The target is a YbaK/aminoacyl-tRNA synthetase-associated domain-containing protein.

Target sequence: MNERLKRVIAKLERLGVEYKILELKERAYTSEDVVRLYGCPMEEICKTVVLKPDRGVIFAATLGGDKKLDVKKMRKIVGCRKMRFLNGEELEKATGFEPGTVCPVTLSDMLPLYLDKSCFRTEKVNFGSGDLLYGVEIRSEDIREAIKAEVVDIIE

Starting minibinder: MRLEDLSDEQIQAVFDVAAARLPAFRGRRLTPRDIEFIRRRVRRQAEVFPEYGERILINAIYMYARQDPGHSVEPLPEEDFERLEREIRRRLR

Modelled complex:
């Protein structure tokens, strides 16, 4: 387990949030990889993207793995005219996460994070862990405790 | 001025300005560990997005404040960012 995953586990333990580590046989880069390698429903997967607005600071959005971020809704919420996704090099330098590994549990301590309502549609959710060989699963009722974020509607 | 070059005293001074909006933290003396937490966030982001200026520091202080499980720290609206940015700029002259 890498240092990023150890920090995720340490935070969940400190909060008393029950969790499961999803061990994968090979590296997972996408939600589709997690479905193939682990076999969970796509609806249980949440993905996190990091964006750079023209005004304000970089921020994160977490949404259902099968959903698409609605850029217009997001611009309205943050109050900017333009924004773009970070590339992989920018993401790693700014947050320490490699692409495909972003964990909202610890990222919410680093950046403002917006959590889409689609993350609450199942009884449990999983997301990146900071390590390409592992996912992290928690109960959906624990999301608000584990991830300090504003709950929003940001999907198409 | 580069944000990563701020002294401990300058970080404390900026924290005091921001803490006026964070009642639970008014008068808080930052420990060396607290300052390193703030520096780490500032250093990491200032290299990639230097155009954000003092907003990076404001964000780092708010992320520090949000670590306290007993306190709710509300997101900062744009007009408050702008006001704090100006106050901090004046303080660091």
């Amino acid at each position: 387990m890498n240092e990023r995953l150890k920090r995720v586990i340490a935070k969940l333990e400190r909060l008393g949030v029950e969790y499961k580590i999803l061990e994968l046989k090979e590296r997972a880069y996408t939600s589709e990889d997690v479905v193939r390698l682990y076999g969970c429903p796509m609806e249980e997967i949440c993905k996190t993207v990091v964006l750079k607005p023209d005004r304000g600071v970089i921020f994160a959005a977490t949404l259902g793995g099968d959903k698409k971020l609605d850029v217009k809704k997001m611009r309205k919420i943050v109050g900017c005219r333009k924004m773009r996704f970070l590339n992989g090099e920018e993401l790693e330098k700014a947050t320490g996460f490699e692409p495909g590994t972003v964990c909202p549990v610890t990222l919410s301590d680093m950046l403002p994070l917006y959590l889409d309502k689609s993350c609450f549609r199942t009884e449990k959710v999983n997301f990146g862990s900071g390590d390409l060989l592992y996912g992290v699963e928690i109960r959906s009722e624990d999301i608000r405790e584990a991830i300090k974020a504003e709950v929003v509607d940001i999907i198409e | 001025m580069r944000l990563e070059d701020l002294s401990d005293e300058q970080i404390q001074a900026v924290f005091d300005v921001a803490a006026a909006r964070l009642p639970a933290f008014r008068g808080r003396r930052l420990t060396p560990r607290d300052i390193e937490f703030i520096r780490r966030r500032v250093r990491r982001q200032a290299e990639v997005f230097p155009e954000y200026g003092e907003r990076i520091l404001i964000n780092a202080i708010y992320m520090y404040a949000r670590q306290d499980p007993g306190h709710s720290v509300e997101p900062l609206p744009e007009e408050d960012f702008e006001r704090l940015e100006r106050e901090i700029r004046r303080r660091l002259r």

All structures and binding outcomes here are predicted, not measured.

## Design 1

What do p.Phe49Met, p.Glu51Gln and p.Tyr52Gly in a binder loop do alongside p.Ile56Ala in helix 3?

Result: They are predicted to weaken binding. Neither version docks reliably, so contacts cannot explain why. The starting sequence remains the baseline.

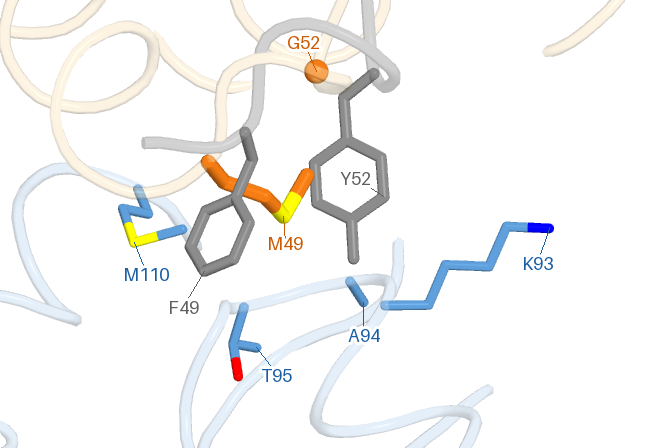
Replacements p.Phe49Met and p.Tyr52Gly near target Ala94 and Met110, old binder overlaid on the new pose, with old side chains gray, new ones orange and target residues blue. Here and below, any dashes link polar atoms that lie close in one sampled model; the discussion ignores those that don't recur across predictions.

## Design 2

What about p.Arg55Phe and p.Arg66Asn in helix 3?

Result: The pair is predicted to be advantageous and becomes the baseline. A defined pose appears, with Phe55 against target Lys52, Gly56 and Val57. Asn66 hydrogen-bonds to the target backbone at Ser108 and Leu111. Shedding positive charge near the target's lysines may help, though neither replacement is tested alone.

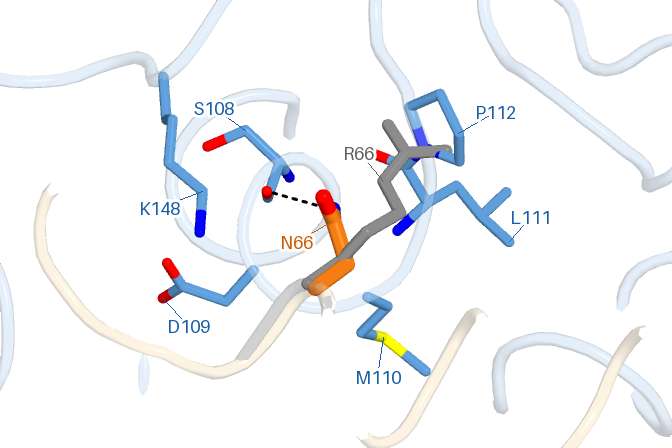
Replacement p.Arg66Asn near target Ser108, Leu111 and Lys148, old binder overlaid on the new pose.

## Design 3

How do p.Arg44Leu in helix 2 and p.Met63Trp in helix 3 fare?

Result: They are predicted to be very damaging, and docking becomes uncertain. Leucine cannot reproduce Arg44's hydrogen bonds to the backbone of target Glu92 and Lys93. Rigid tryptophan may fit poorly where flexible Met63 meets target Met110 and Leu111.

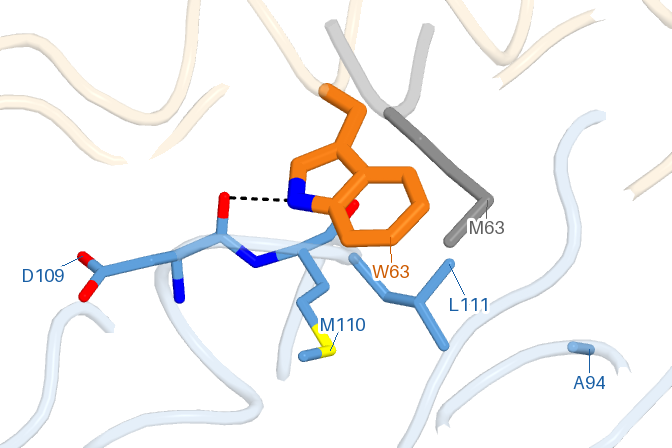
Replacement p.Met63Trp near target Met110 and Leu111.

## Design 4

What follows from p.Val48Ala, p.Tyr52Asp, p.Asn59Gln and p.Phe81Tyr?

Result: A much stronger binder is expected, and it becomes the baseline. In helix 2, Val48 touches target Glu89, Glu90 and Lys93, whereas Ala48 meets Lys93 and Ala94. The smaller side chain may let the helix settle, as binder Gln45 gains a hydrogen bond to Ala94's backbone. Gln59 and Tyr81 retain their predecessors' contacts, and Asp52 has no stable partner.

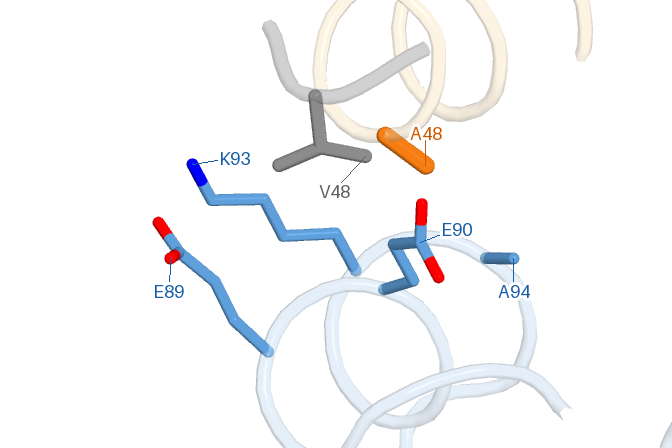
Replacement p.Val48Ala near target Glu90, Lys93 and Ala94.

## Design 5

Where do p.Gln45Val, p.Tyr62Phe, p.Met63Trp and p.Leu76Trp lead?

Result: They are predicted to diminish binding sharply. Valine loses Gln45's bond to target Ala94, and Trp63 trades target Leu111 for Ala94; either could contribute. Phe62 still rests on target Val57, while position 76 stays peripheral.

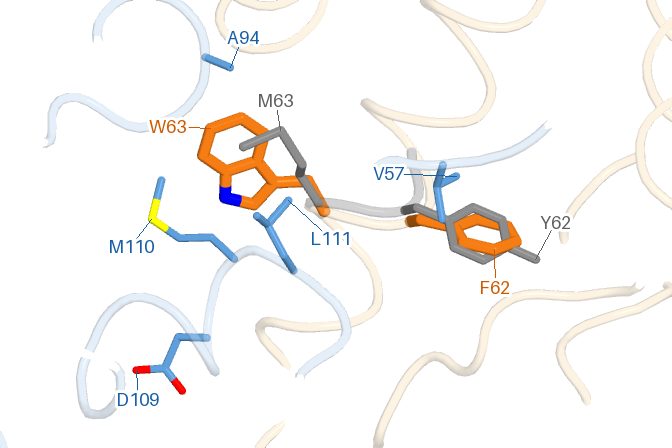
Replacements p.Met63Trp and p.Tyr62Phe near target Val57, Ala94 and Met110.

## Design 6

What happens with p.Asp52Glu, p.Phe55His, p.Glu82Met and p.Glu85Ser?

Result: The set is predicted to be very harmful. Glu52 gains a salt bridge to target Lys52, but His55 loses phenylalanine's packing there. In helix 4, neutral Met82 and Ser85 give up the salt bridges to target Arg55, probably outweighing the gain.

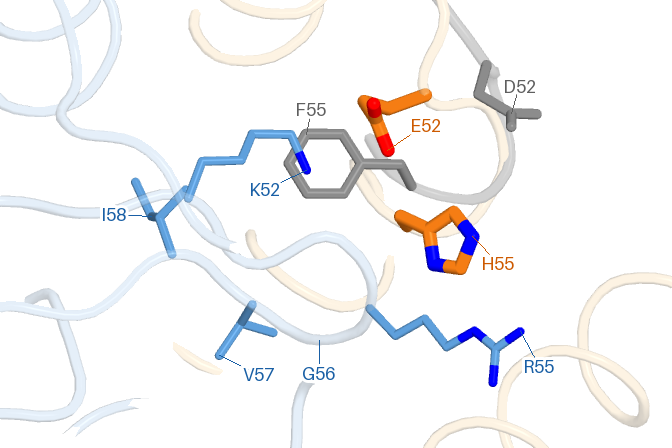
Replacements p.Phe55His and p.Asp52Glu near target Lys52 and Val57.

## Design 7

How does the binder respond to p.Gln45Ala, p.Asn66Gln, p.Pro77Arg and p.Glu85Leu?

Result: Binding is predicted to weaken greatly. Ala45 loses target Ala94, Leu85 loses target Arg55, and position 77 remains marginal. Gln66 keeps an amide but no longer bonds to target Ser108 or Leu111, suggesting that length matters.

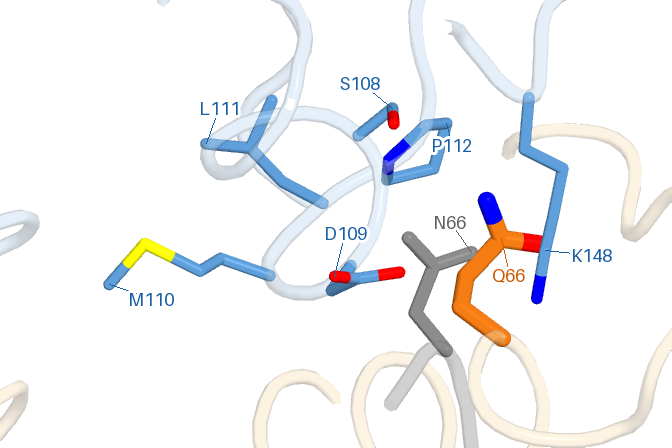
Replacement p.Asn66Gln near target Ser108, Leu111 and Lys148.

## Design 8

What comes of p.Arg41Asn, p.Gly70Asp, p.Glu74Gln and p.Glu82Asp?

Result: They are predicted to boost binding and form the new baseline. Neutralizing loop residue Glu74 plausibly relieves repulsion from target Glu150. Asp82 preserves the salt bridge to target Arg55, and binder Asp52 now pairs with target Lys52. Positions 41 and 70 make no lasting contact.

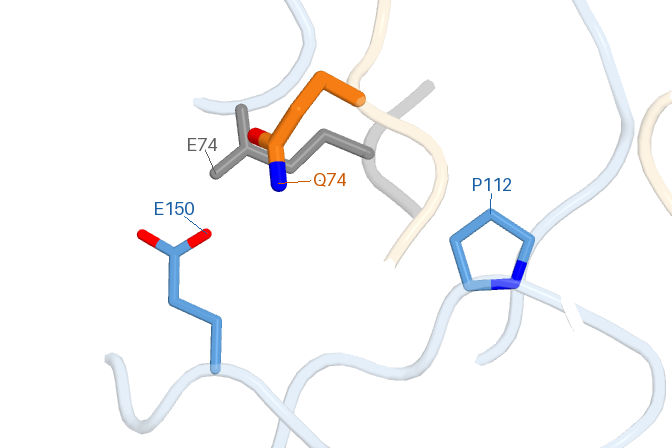
Replacement p.Glu74Gln near target Pro112 and Glu150.

## Design 9

What is the effect of p.Arg44Gln, p.Glu47Asp, p.Phe49Leu and p.Val73Ala?

Result: A far weaker binder is expected, with no dependable pose. The likeliest cause is losing the Phe49 ring, which lies against target Lys52, Ile58, Leu86, Glu90 and Ala94. The other replaced residues only graze the target.

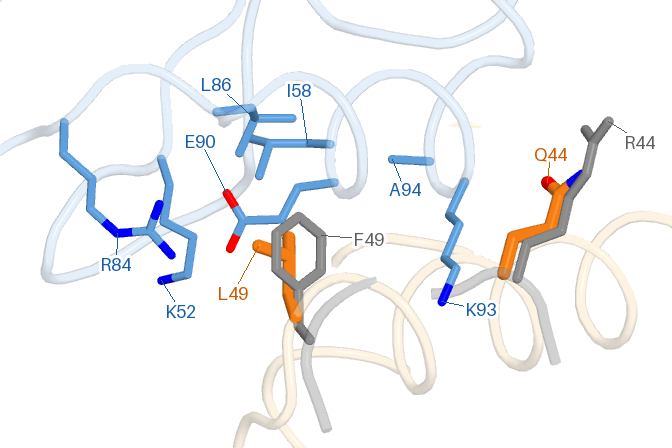
Replacements p.Phe49Leu and p.Arg44Gln near target Ile58, Leu86 and Lys93.

## Design 10

What about p.Gln45His, p.Phe49Ile, p.Val73Ala and p.Tyr81Trp?

Result: These are predicted to be highly damaging. Of phenylalanine's target partners, Ile49 keeps only Lys52, so hydrophobicity alone seems insufficient. His45 loses the bond to target Ala94, and Trp81 shifts from target Arg55 toward Val57.

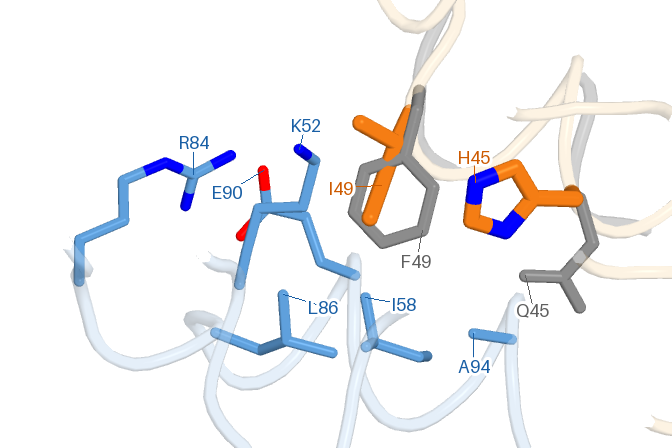
Replacements p.Phe49Ile and p.Gln45His near target Lys52, Ile58 and Ala94.

## Design 11

How do the loop replacements p.Phe25Leu and p.Val73Ala fare?

Result: They are predicted to be harmful. Position 25 has no stable target contact, and position 73 brushes target Pro112 either way. Binder Glu78 loses its bond to target Arg81's backbone, but the cause is unclear.

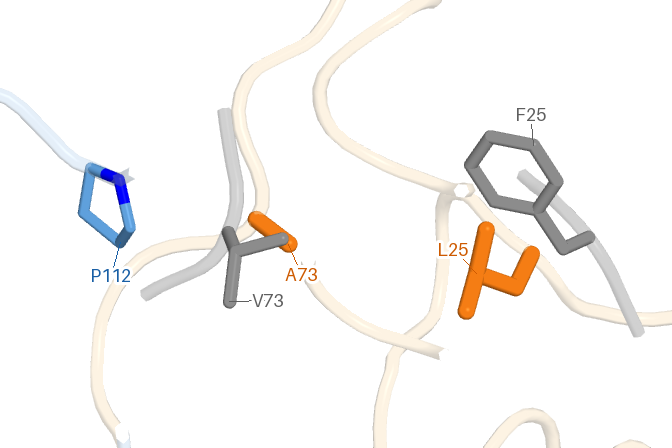
Replacements p.Val73Ala and p.Phe25Leu, with target Pro112.

## Design 12

What do p.Gln67Glu and p.Pro75Ala bring?

Result: They are predicted to diminish binding. Ala75 keeps proline's contact with target Val78 and adds a backbone hydrogen bond to target Tyr114, but may loosen the loop. Glu67 retains the backbone bond to target Asp109 while bringing a like charge nearby, another possible cost.

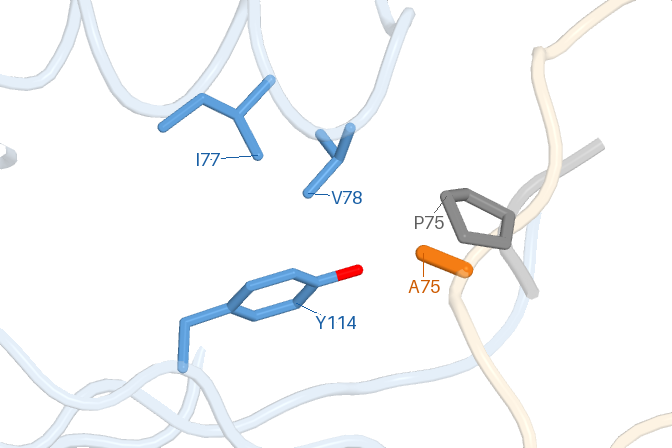
Replacement p.Pro75Ala near target Val78 and Tyr114.

## Design 13

Where do p.Gln45Val, p.Asn66Lys, p.His71Arg and p.Tyr81Leu take the binder?

Result: It is expected to be much weaker. Val45 again loses target Ala94. Lys66 bonds to target Ser108 but no longer to Leu111, and Arg71 loses the backbone bond to target Lys148, which both new positive charges may repel. Leu81 keeps tyrosine's partners.

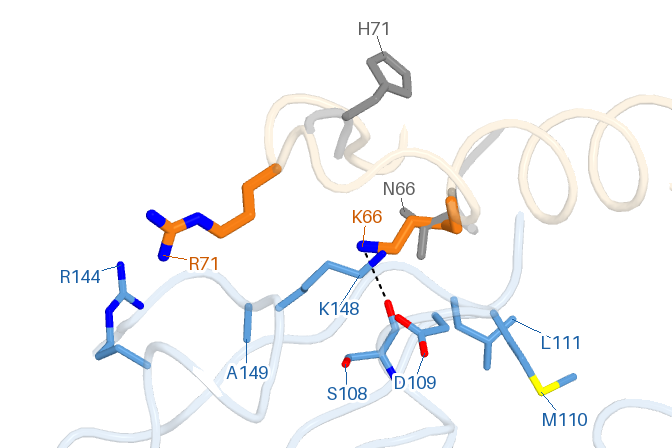
Replacements p.Asn66Lys and p.His71Arg near target Ser108, Leu111 and Lys148.

## Design 14

What follows from p.Phe49Tyr, p.Pro69Val, p.Pro75Thr and p.Glu85Leu?

Result: Binding is predicted to weaken severely, leaving no reliable pose. Tyrosine's hydroxyl may not suit the patch around target Ile58 and Leu86. However, loop prolines and Glu85's salt bridge to target Arg55 also disappear.

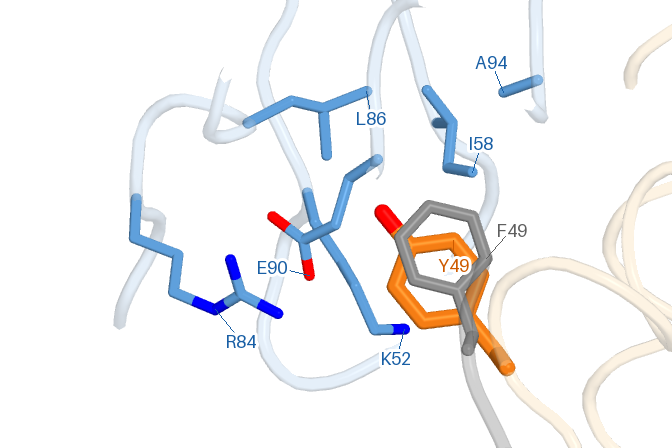
Replacement p.Phe49Tyr near target Ile58, Leu86 and Glu90.

## Design 15

Do p.Phe15Leu and p.Val17Ile in helix 1 matter?

Result: They are predicted to be damaging. Neither position holds the target before or after, so direct contacts offer no explanation. The binder's internal packing may be disturbed.

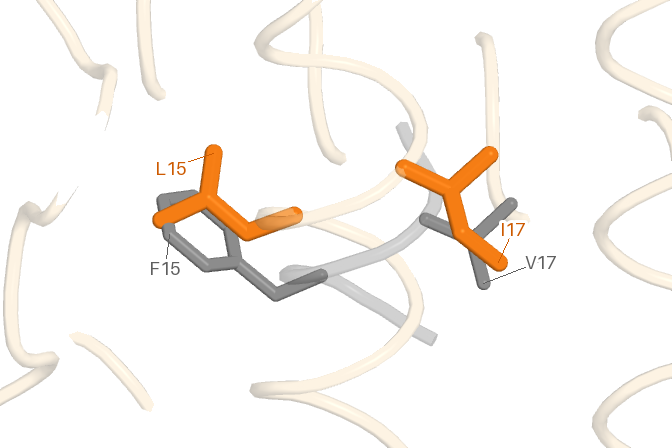
Replacements p.Phe15Leu and p.Val17Ile, with no target residue nearby.

## Design 16

What happens with p.Glu47Asp, p.Ala48Val, p.Met63Trp and p.Asn66Tyr?

Result: The combination is predicted to be very harmful, and the pose becomes uncertain. Added bulk may crowd Ala48's site at target Lys93 and Ala94, or the site that Met63 and Asn66 share at target Met110 and Leu111. Tyrosine also lacks asparagine's hydrogen-bonding amide.

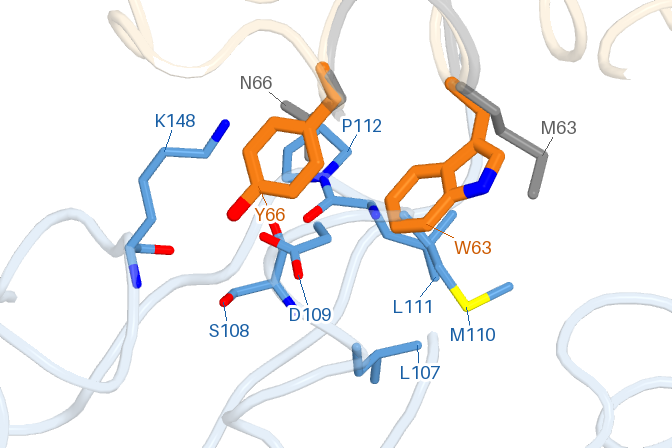
Replacements p.Asn66Tyr and p.Met63Trp near target Ser108, Met110 and Leu111, overlaid on the earlier pose.

## Design 17

And p.Arg40Gln in helix 2 with p.Arg91Leu in helix 4?

Result: They are predicted to be tolerated, with essentially no change, so the baseline stands. Neither position engages the target before or after, which probably explains the neutrality.

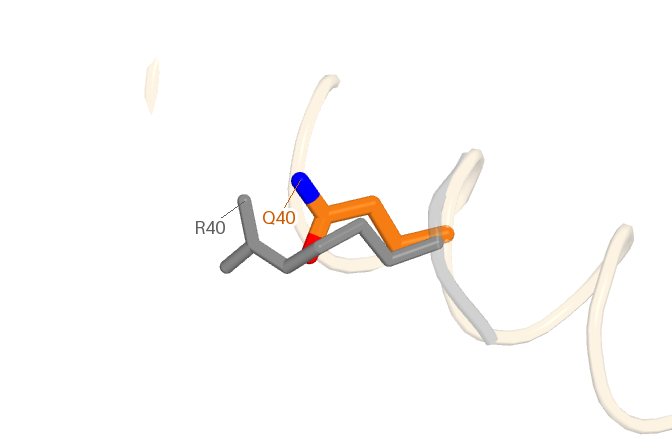
Replacement p.Arg40Gln, with no target residue nearby.

## What the target wants

Design 8, carrying the replacements from designs 2 and 4, is the best overall and is predicted to bind far more strongly than the start.

Its sequence: MRLEDLSDEQIQAVFDVAAARLPAFRGRRLTPRDIEFIRRNVRRQAEAFPEDGEFILIQAIYMYANQDPDHSVQPLPEEDYDRLEREIRRRLR

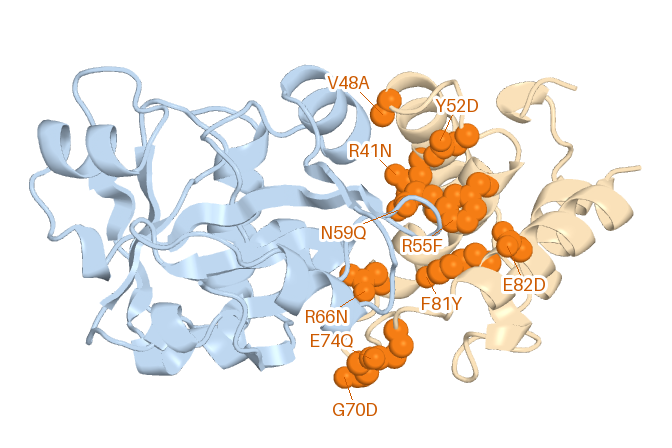
The final complex, target pale blue and binder pale orange, with side chains that differ from the start as orange spheres.

Replacements always come in groups, so single-position preferences are inferences. The predictions favor nonpolar packing by binder Phe49 against target Ile58 and Leu86, Phe55 and Tyr62 against Val57, and flexible Met63 against Met110 and Leu111, with small Ala48 beside Ala94.

They also favor amides that reach the target's backbone: binder Gln45 to Ala94, Gln59 to Ile58, and Asn66 to Ser108 and Leu111. The binder's own backbone bonds to target Asp109 and Lys148. Acidic binder residues suit the target's positive charges, with Asp52 meeting Lys52, and Asp82 and Glu85 meeting Arg55, on which Tyr81 also rests.

The predictions argue against replacing Gln45, Phe49 or Asn66, enlarging positions 48 or 63, removing the acids facing target Arg55, and placing negative charge near target Glu150.